# Side-chain swaps in a minibinder against a CoA-binding domain-containing protein

The target was a CoA-binding domain-containing protein from Actinomycetota.

Target sequence: MSIFVDADTRVVYQGLTGSQGRYYGLLNRDYGTQVVAGTNPRKAGTDVDGIPVYASVTEAVAETGATASCIFIPAPGVRDAVLEAAEGGVEFIVAITEGVPAHDEAEFYNPL

Starting binder, the first template: QHYYYFEMFEFTFTFDKKSKEWRLGVNAYGGYGADYEEFLARFRRLVNDNMRLLRELNELARRQ

The two are predicted to dock like this:
Amino acid sequence: MSIFVDADTRVVYQGLTGSQGRYYGLLNRDYGTQVVAGTNPRKAGTDVDGIPVYASVTEAVAETGATASCIFIPAPGVRDAVLEAAEGGVEFIVAITEGVPAHDEAEFYNPL
Amino acid sequence: QHYYYFEMFEFTFTFDKKSKEWRLGVNAYGGYGADYEEFLARFRRLVNDNMRLLRELNELARRQ
């Protein structure tokens, strides 16, 4: 499943440097999404396949004009990531929450 | 064999410039599994958590 935003929307990926953020960030860029920034406080100044990584959403917005954030930070950090995105000035925030990995917890049940 | 699975939940926070308030949307992808009560409990918990976060966002928006 790909995360869909309008092609004109400039998006920052919080957690772009992680495996999930990299996978979906590059996939959506290939679909035509303007993935203009990532954030990681520990990896600011690096890039992911040409996408610059900033320390914070505030900095990413200032440098790129991003108006949306997609969050690929592990669940314990999601609340803080959402608040950071809002304080950074984005107007659209997508947070993905997985329930249970299907292959590890898959059970079939026919409800009556 | 009984199966249950939880798919992906997508929580979307959108700022409405006219009302100056954040709004919450949710999309759930996938199906239900063998333990429907556990699925519902997890879904309700996630919704409640994100409703609390929505209130925090709106408190932040009012301070600005």

All structures and effects described here were predicted, and none was measured.

## F13A

Introducing F13A into the binder was predicted to make binding much weaker. Phe13, in the binder's first strand, had packed against target Val82 and Ile93. Alanine kept the backbone hydrogen bond to Ile93 but lost the packing, and the pose shifted. Binder Phe11 picked up contact with target Val82, apparently without making up for the missing ring.

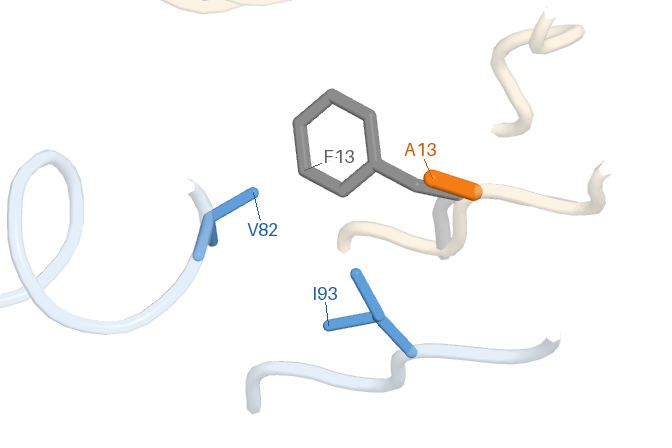
F13A with target Val82 and Ile93, showing the old side chain in gray, the new one in orange and target residues in blue. Only one of the repeated predictions is pictured each time, with dashes for its possible hydrogen bonds; a bond that most other predictions lack is treated as absent in the text.

## T12I+L53I

Relative to the template, T12I+L53I gave a better predicted binder. In the first strand, Thr12 had rested on target Phe92, whereas isoleucine reached both Phe92 and Val94. In the binder's helix, Ile53 kept leucine's contacts with target Arg79 and Val82 but lost Leu83. The pose also shifted. Isoleucine suits a strand and offers more nonpolar surface than threonine, a plausible source of the gain, although neither swap was tested alone. This candidate became the template.

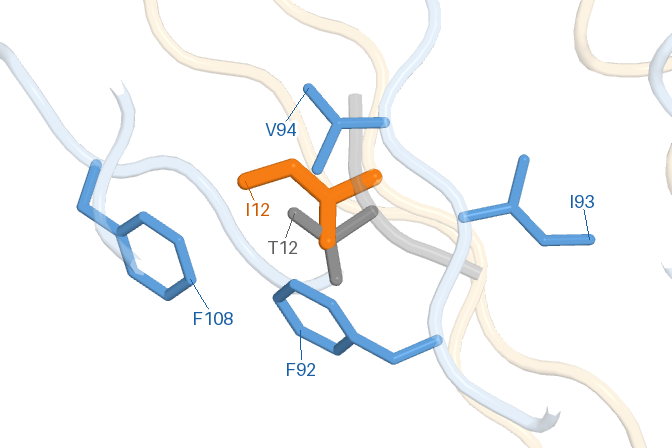
T12I with target Phe92, Ile93, Val94 and Phe108.

## G25W+L46K

The G25W+L46K candidate was expected to bind less tightly than the template. Gly25, in the binder's second strand, had grazed target Tyr109 and Asn110, and tryptophan found no lasting contact. Helix position 46 only brushed target Thr97 as either leucine or lysine, while binder Glu10 lost its packing on target Ile96. The added bulk or charge may have disturbed the binder's own fold.

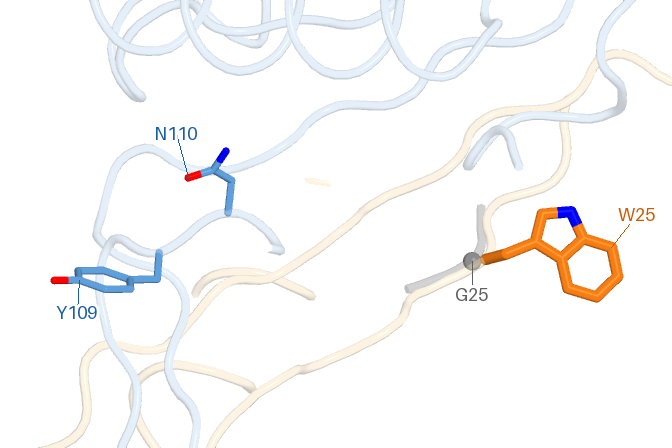
G25W with target Tyr109 and Asn110.

## E7M

The E7M candidate was modelled to be about as good a binder as the template, which was retained. Binder Glu7 lay in a loop, loosely against target Glu98, Gly99 and Val100, and methionine made similarly faint contact with Thr97, Glu98 and Gly99. The negative charge therefore seemed dispensable.

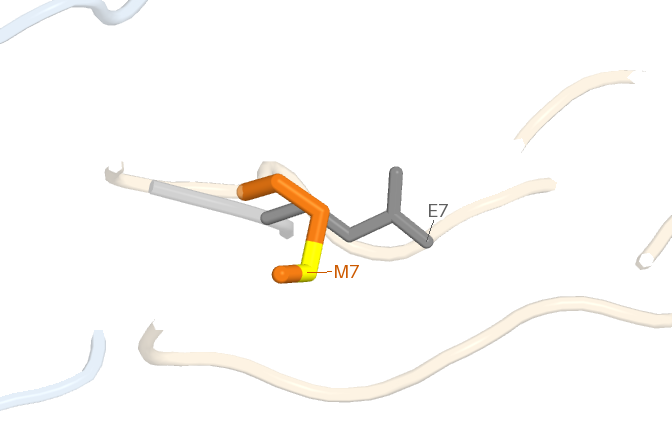
E7M, with the old binder laid onto the new pose.

## F9W+K17V+N27D

Carrying F9W+K17V+N27D, the computed complex appeared less stable than the template's. Binder Trp9 kept the backbone pairing with target Thr97 but lost a further hydrogen bond to it. Val17, in a binder loop, could not reproduce lysine's packing and salt bridge with target Glu91. In the second strand, Asp27 gave up asparagine's contact with target Phe108. The pose shifted, and any of these losses could have contributed.

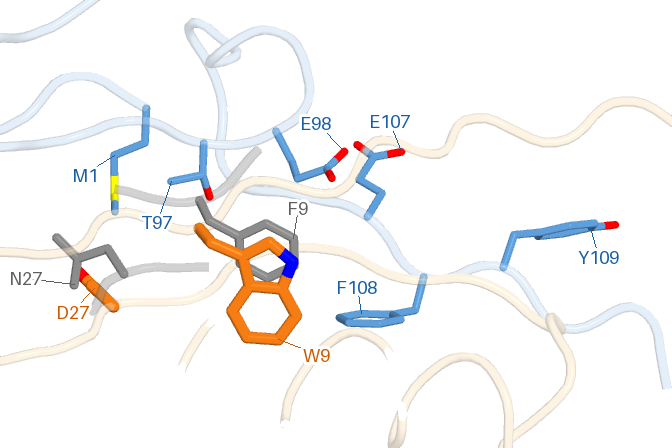
F9W and N27D with target Met1, Thr97, Glu98, Glu107, Phe108 and Tyr109.

## E10S+V47D+L57W

The E10S+V47D+L57W candidate showed far poorer predicted binding. In the template, binder Glu10 had lain against target Val94 and Ile96, binder Val47 against target Leu112, and binder Leu57 against target Val82 and Leu83. The candidate could not be placed reliably, so its contacts were unknown. Shortening one side chain, charging another and enlarging a third could each have spoiled a fit against nonpolar surface.

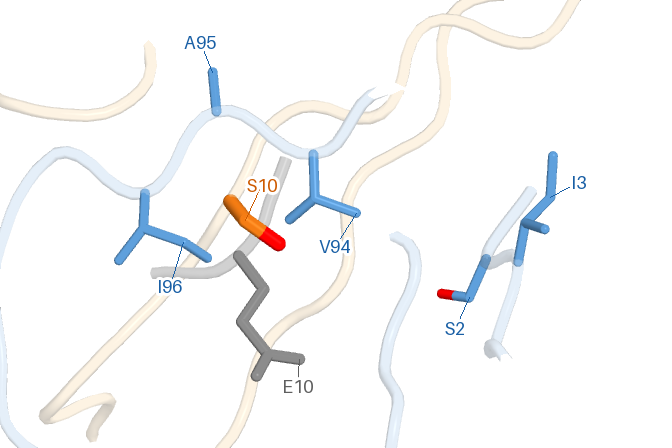
E10S with target Ser2, Ile3, Val94, Ala95 and Ile96.

## Y5P+M8R+R55A

Adding Y5P+M8R+R55A was predicted to tighten binding. Met8, in the binder's first strand, had contacted target Met1, Ile96 and Pro101, whereas arginine lay against Ile96 and Glu98. Its aliphatic stem and positive tip plausibly suited this pairing of a nonpolar and an acidic residue.

In the preceding loop, Pro5 gave up tyrosine's packing on target Ala102 and His103 and only skimmed Pro101. Helix position 55 had no stable target contact before or after. The individual contributions were not separated, and all three swaps passed into the template.

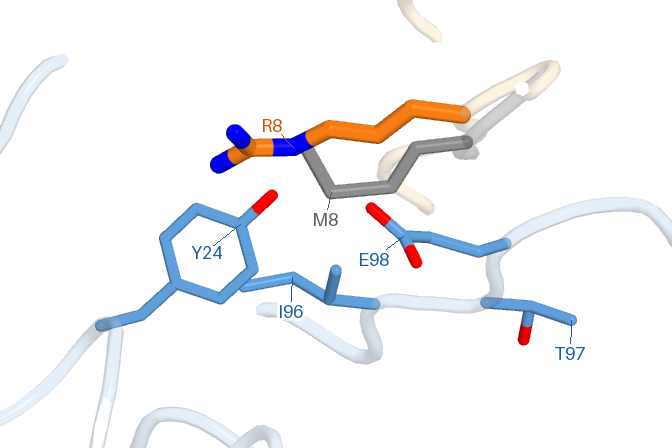
M8R with target Tyr24, Ile96, Thr97 and Glu98, with the old binder laid onto the new pose.

## Y4K+I12Y

Compared with the template, Y4K+I12Y made a poorer predicted binder. Binder Tyr4 had hydrogen-bonded to target Tyr24 and Glu98, and lysine held neither. Binder Tyr12 still covered target Phe92 and Val94, as isoleucine had, but binder Lys17 lost its packing on target Glu91. The missing hydrogen bonds offered the simplest explanation, though a cost from the larger residue at position 12 could not be excluded.

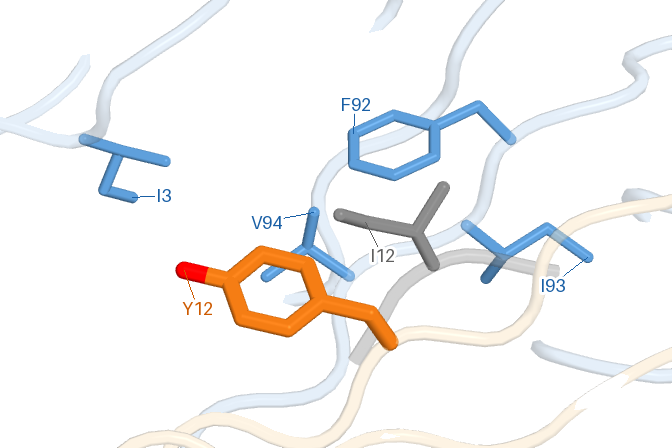
I12Y with target Ile3, Phe92, Ile93 and Val94.

## F11P+F15G+L57F

The F11P+F15G+L57F candidate was expected to bind far less tightly than the template. Binder Phe11 and Phe15 had made backbone hydrogen bonds to target Ala95 and Glu91, respectively, and binder Leu57 had sat against target Val82 and Leu83. No trustworthy pose emerged after the swaps. Proline lacks an amide hydrogen and glycine makes a backbone more flexible, so the strand pairing may have failed. The ring at position 57 may also have fitted badly.

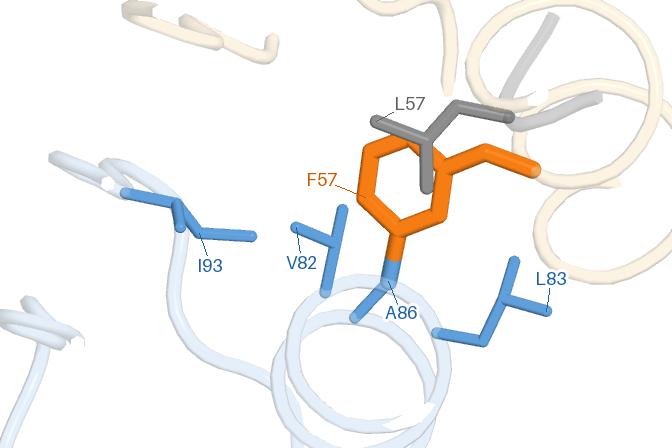
L57F with target Val82, Leu83, Ala86 and Ile93.

## F6S

In the prediction, F6S was roughly as good a binder as the template, and it was not adopted. Phe6, in the binder's N-terminal loop, had only brushed target Glu98, Gly99 and Pro101. In a shifted pose, serine lay just as lightly near target Val100, Asp104 and Glu107, while binder Tyr3 settled on target Phe108. Unlike the ring at position 13, this one seemed expendable.

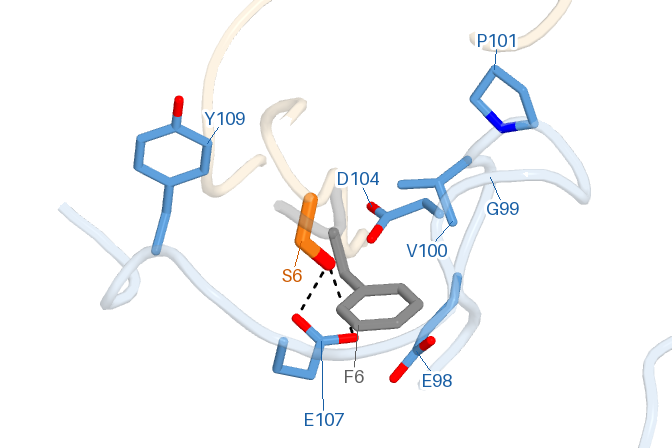
F6S with target Glu98, Gly99, Val100, Pro101, Asp104, Glu107 and Tyr109.

## G30A

With G30A, the modelled complex appeared more stable than the template's. The pose shifted, but neither glycine nor alanine at this binder loop position held a contact with the target, so the contacts did not explain the gain. Alanine restricts backbone freedom and may have steadied the loop. The candidate became the template.

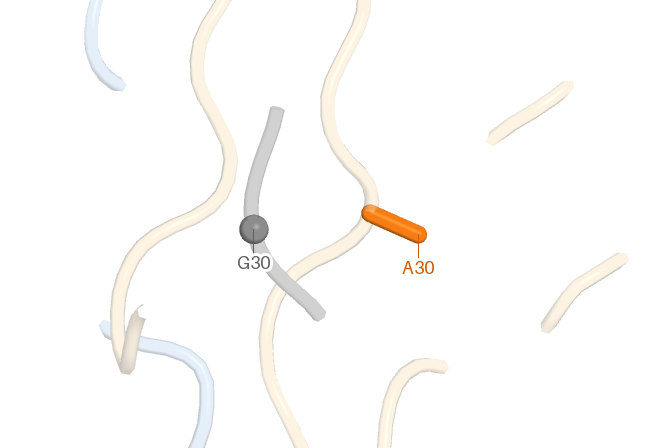
G30A, with the old binder laid onto the new pose.

## Q1H+K17R

The Q1H+K17R candidate showed essentially unchanged predicted binding and was not carried forward. Binder position 1 stayed clear of the interface. Arg17 reproduced lysine's packing and salt bridge with target Glu91, suggesting that either long, positive side chain could serve there.

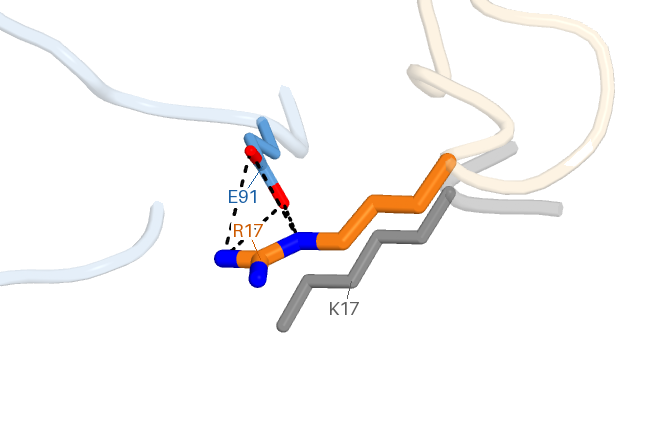
K17R with target Glu91.

## Q1H

Adding Q1H alone was predicted to make little difference to binding, and the template stood. Neither glutamine nor histidine at the binder's N-terminus engaged the target. A new contact between binder Phe6 and target Glu98 brought no evident benefit. The result also implied that K17R had been about neutral in the preceding candidate.

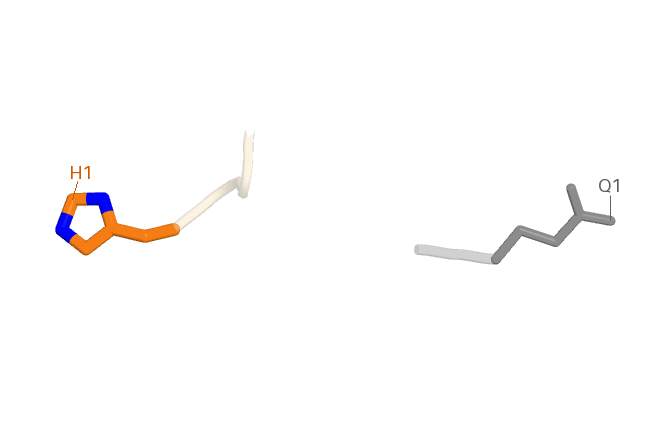
Q1H, with the old binder laid onto the new pose.

## E10W

Relative to the template, E10W gave a poorer predicted binder. Glu10, in the first strand, had lightly touched target Met1, Ile3, Val94, Ala95 and Ile96, whereas tryptophan packed against Met1 and Ile96. The pose shifted, and binder Leu24 and Val26 gained backbone hydrogen bonds to target Leu112 and Asn110, respectively, while binder Lys17 lost its packing on target Glu91. The added contacts thus did not help, perhaps because the bulky ring forced a less favorable overall fit.

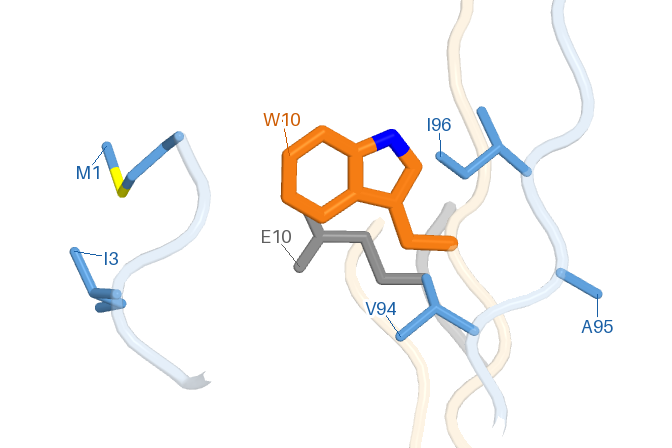
E10W with target Met1, Ile3, Val94, Ala95 and Ile96.

## Y32P

The Y32P candidate was expected to bind about as well as the template and was not kept. This binder loop position made no persistent target contact with either residue, although binder Phe6 again gained packing on target Glu98. The loop appeared to tolerate proline's constrained backbone.

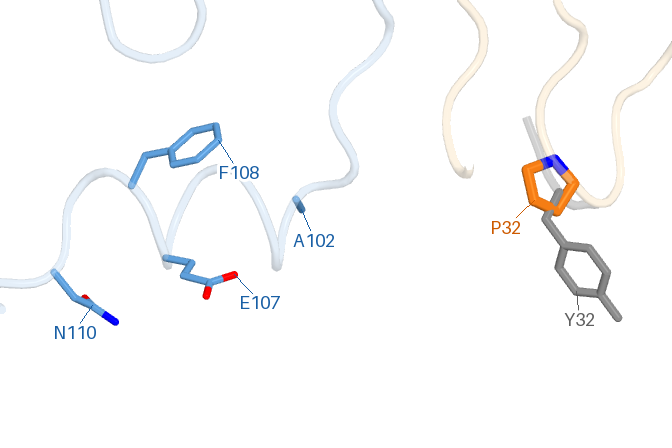
Y32P with target Ala102, Glu107, Phe108 and Asn110.

## F6L+G31I

The F6L+G31I candidate was computed to be a worse binder than the template. Binder Leu6 packed against target Glu98 and Val100, where phenylalanine had only grazed Glu98 and Pro101. Loop position 31 remained without a stable target contact. The pose shifted, and binder Lys17 again lost its packing on target Glu91. A β-branched residue in place of glycine may have strained the loop, but the swaps were not tested separately.

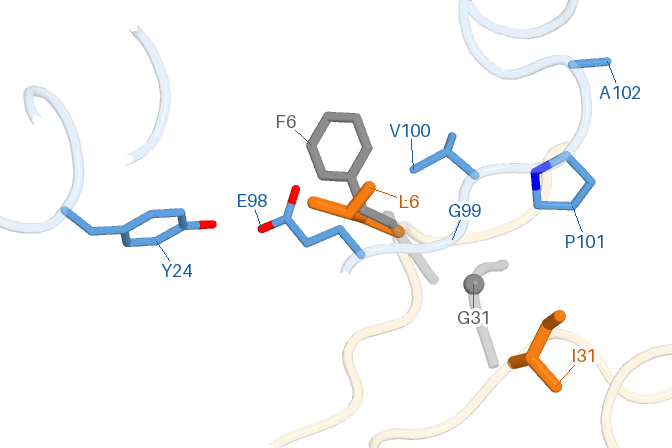
F6L and G31I with target Tyr24, Glu98, Gly99, Val100, Pro101 and Ala102.

## E7I+F9V

Carrying E7I+F9V, the predicted complex appeared less stable than the template's. In this template, binder Glu7 had formed a backbone hydrogen bond with target Gly99, which isoleucine lost as the pose shifted. Binder Val9 kept the backbone bond to target Thr97. Either the lost bond or the removal of the Phe9 ring could have mattered, and the earlier neutral E7M result argued against charge alone as the cause.

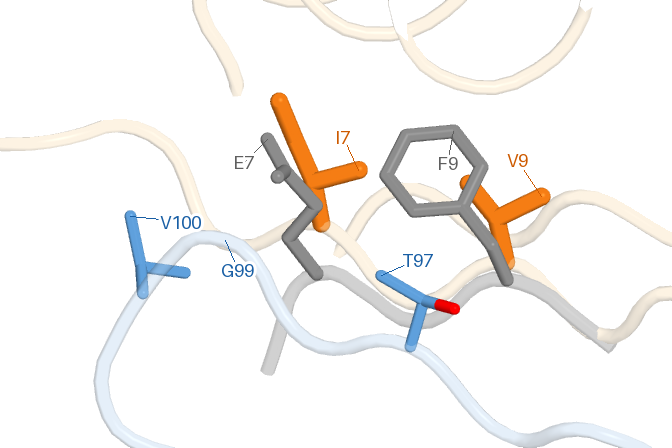
E7I and F9V with target Thr97, Gly99 and Val100.

## Q1H+Y3P+F6Y

The Q1H+Y3P+F6Y candidate showed about the same predicted binding as the template, which was retained. Binder position 1 remained free, Pro3 gained a contact with target Glu105 that tyrosine had lacked, and Tyr6 packed on target Glu98, Val100 and Pro101 in place of phenylalanine's glancing contacts. Extra packing from this end of the binder seemed to add little.

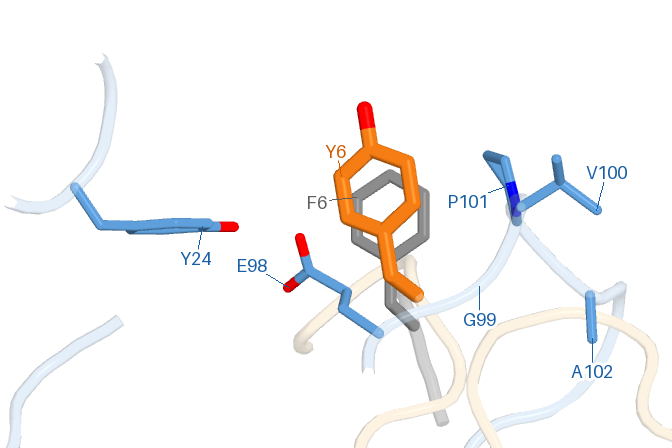
F6Y with target Tyr24, Glu98, Gly99, Val100, Pro101 and Ala102.

## Y5P+M8R+T12I+G30A+L53I+R55A

The best design combined T12I+L53I, Y5P+M8R+R55A and G30A. It was predicted to bind far better than the starting binder, and its interface was modelled with confidence.

Final sequence: QHYYPFERFEFIFTFDKKSKEWRLGVNAYAGYGADYEEFLARFRRLVNDNMRILAELNELARRQ

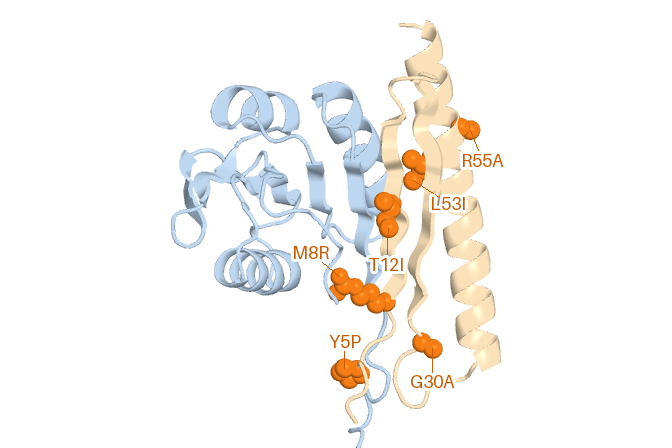
The final complex, with the target in pale blue, the binder in pale orange and side chains that differ from the start as orange spheres.

## What the predictions favored

The predictions favored a binder strand paired with the target's backbone, with binder positions 7, 9, 11, 13 and 15 hydrogen-bonded to target Gly99, Thr97, Ala95, Ile93 and Glu91, respectively. The clearest side-chain preference was for a large hydrophobic residue at position 13, where phenylalanine covered target Val82 and Ile93. Binder Trp22, Ile53 and Leu57 surrounded the same patch, while Ile12 and Thr14 lay on target Phe92, with Ile12 also reaching Val94.

Complementary polar groups flanked this core. In the best design, binder Arg8 formed a salt bridge with target Glu98, binder Glu56 with target Arg79, and binder Lys17 with target Glu91, a role arginine filled equally well. Binder Tyr4 hydrogen-bonded to target Tyr24 and Glu98. Support for these choices came from the modelled contacts and from combined swaps. Away from the interface, alanine was favored over glycine at position 30, while positions 1, 6 and 32 each tolerated a single swap without benefit.

The predictions disfavored alanine at position 13 and tryptophan at position 10. They also disfavored combinations that put proline and glycine into the pairing strand, replaced Phe9, removed the polar contacts of Tyr4 or Lys17, or placed an aromatic ring at position 57. Additional contacts did not by themselves improve predicted binding, so the favored course was to preserve the strand pairing, its hydrophobic cover and the flanking charges together.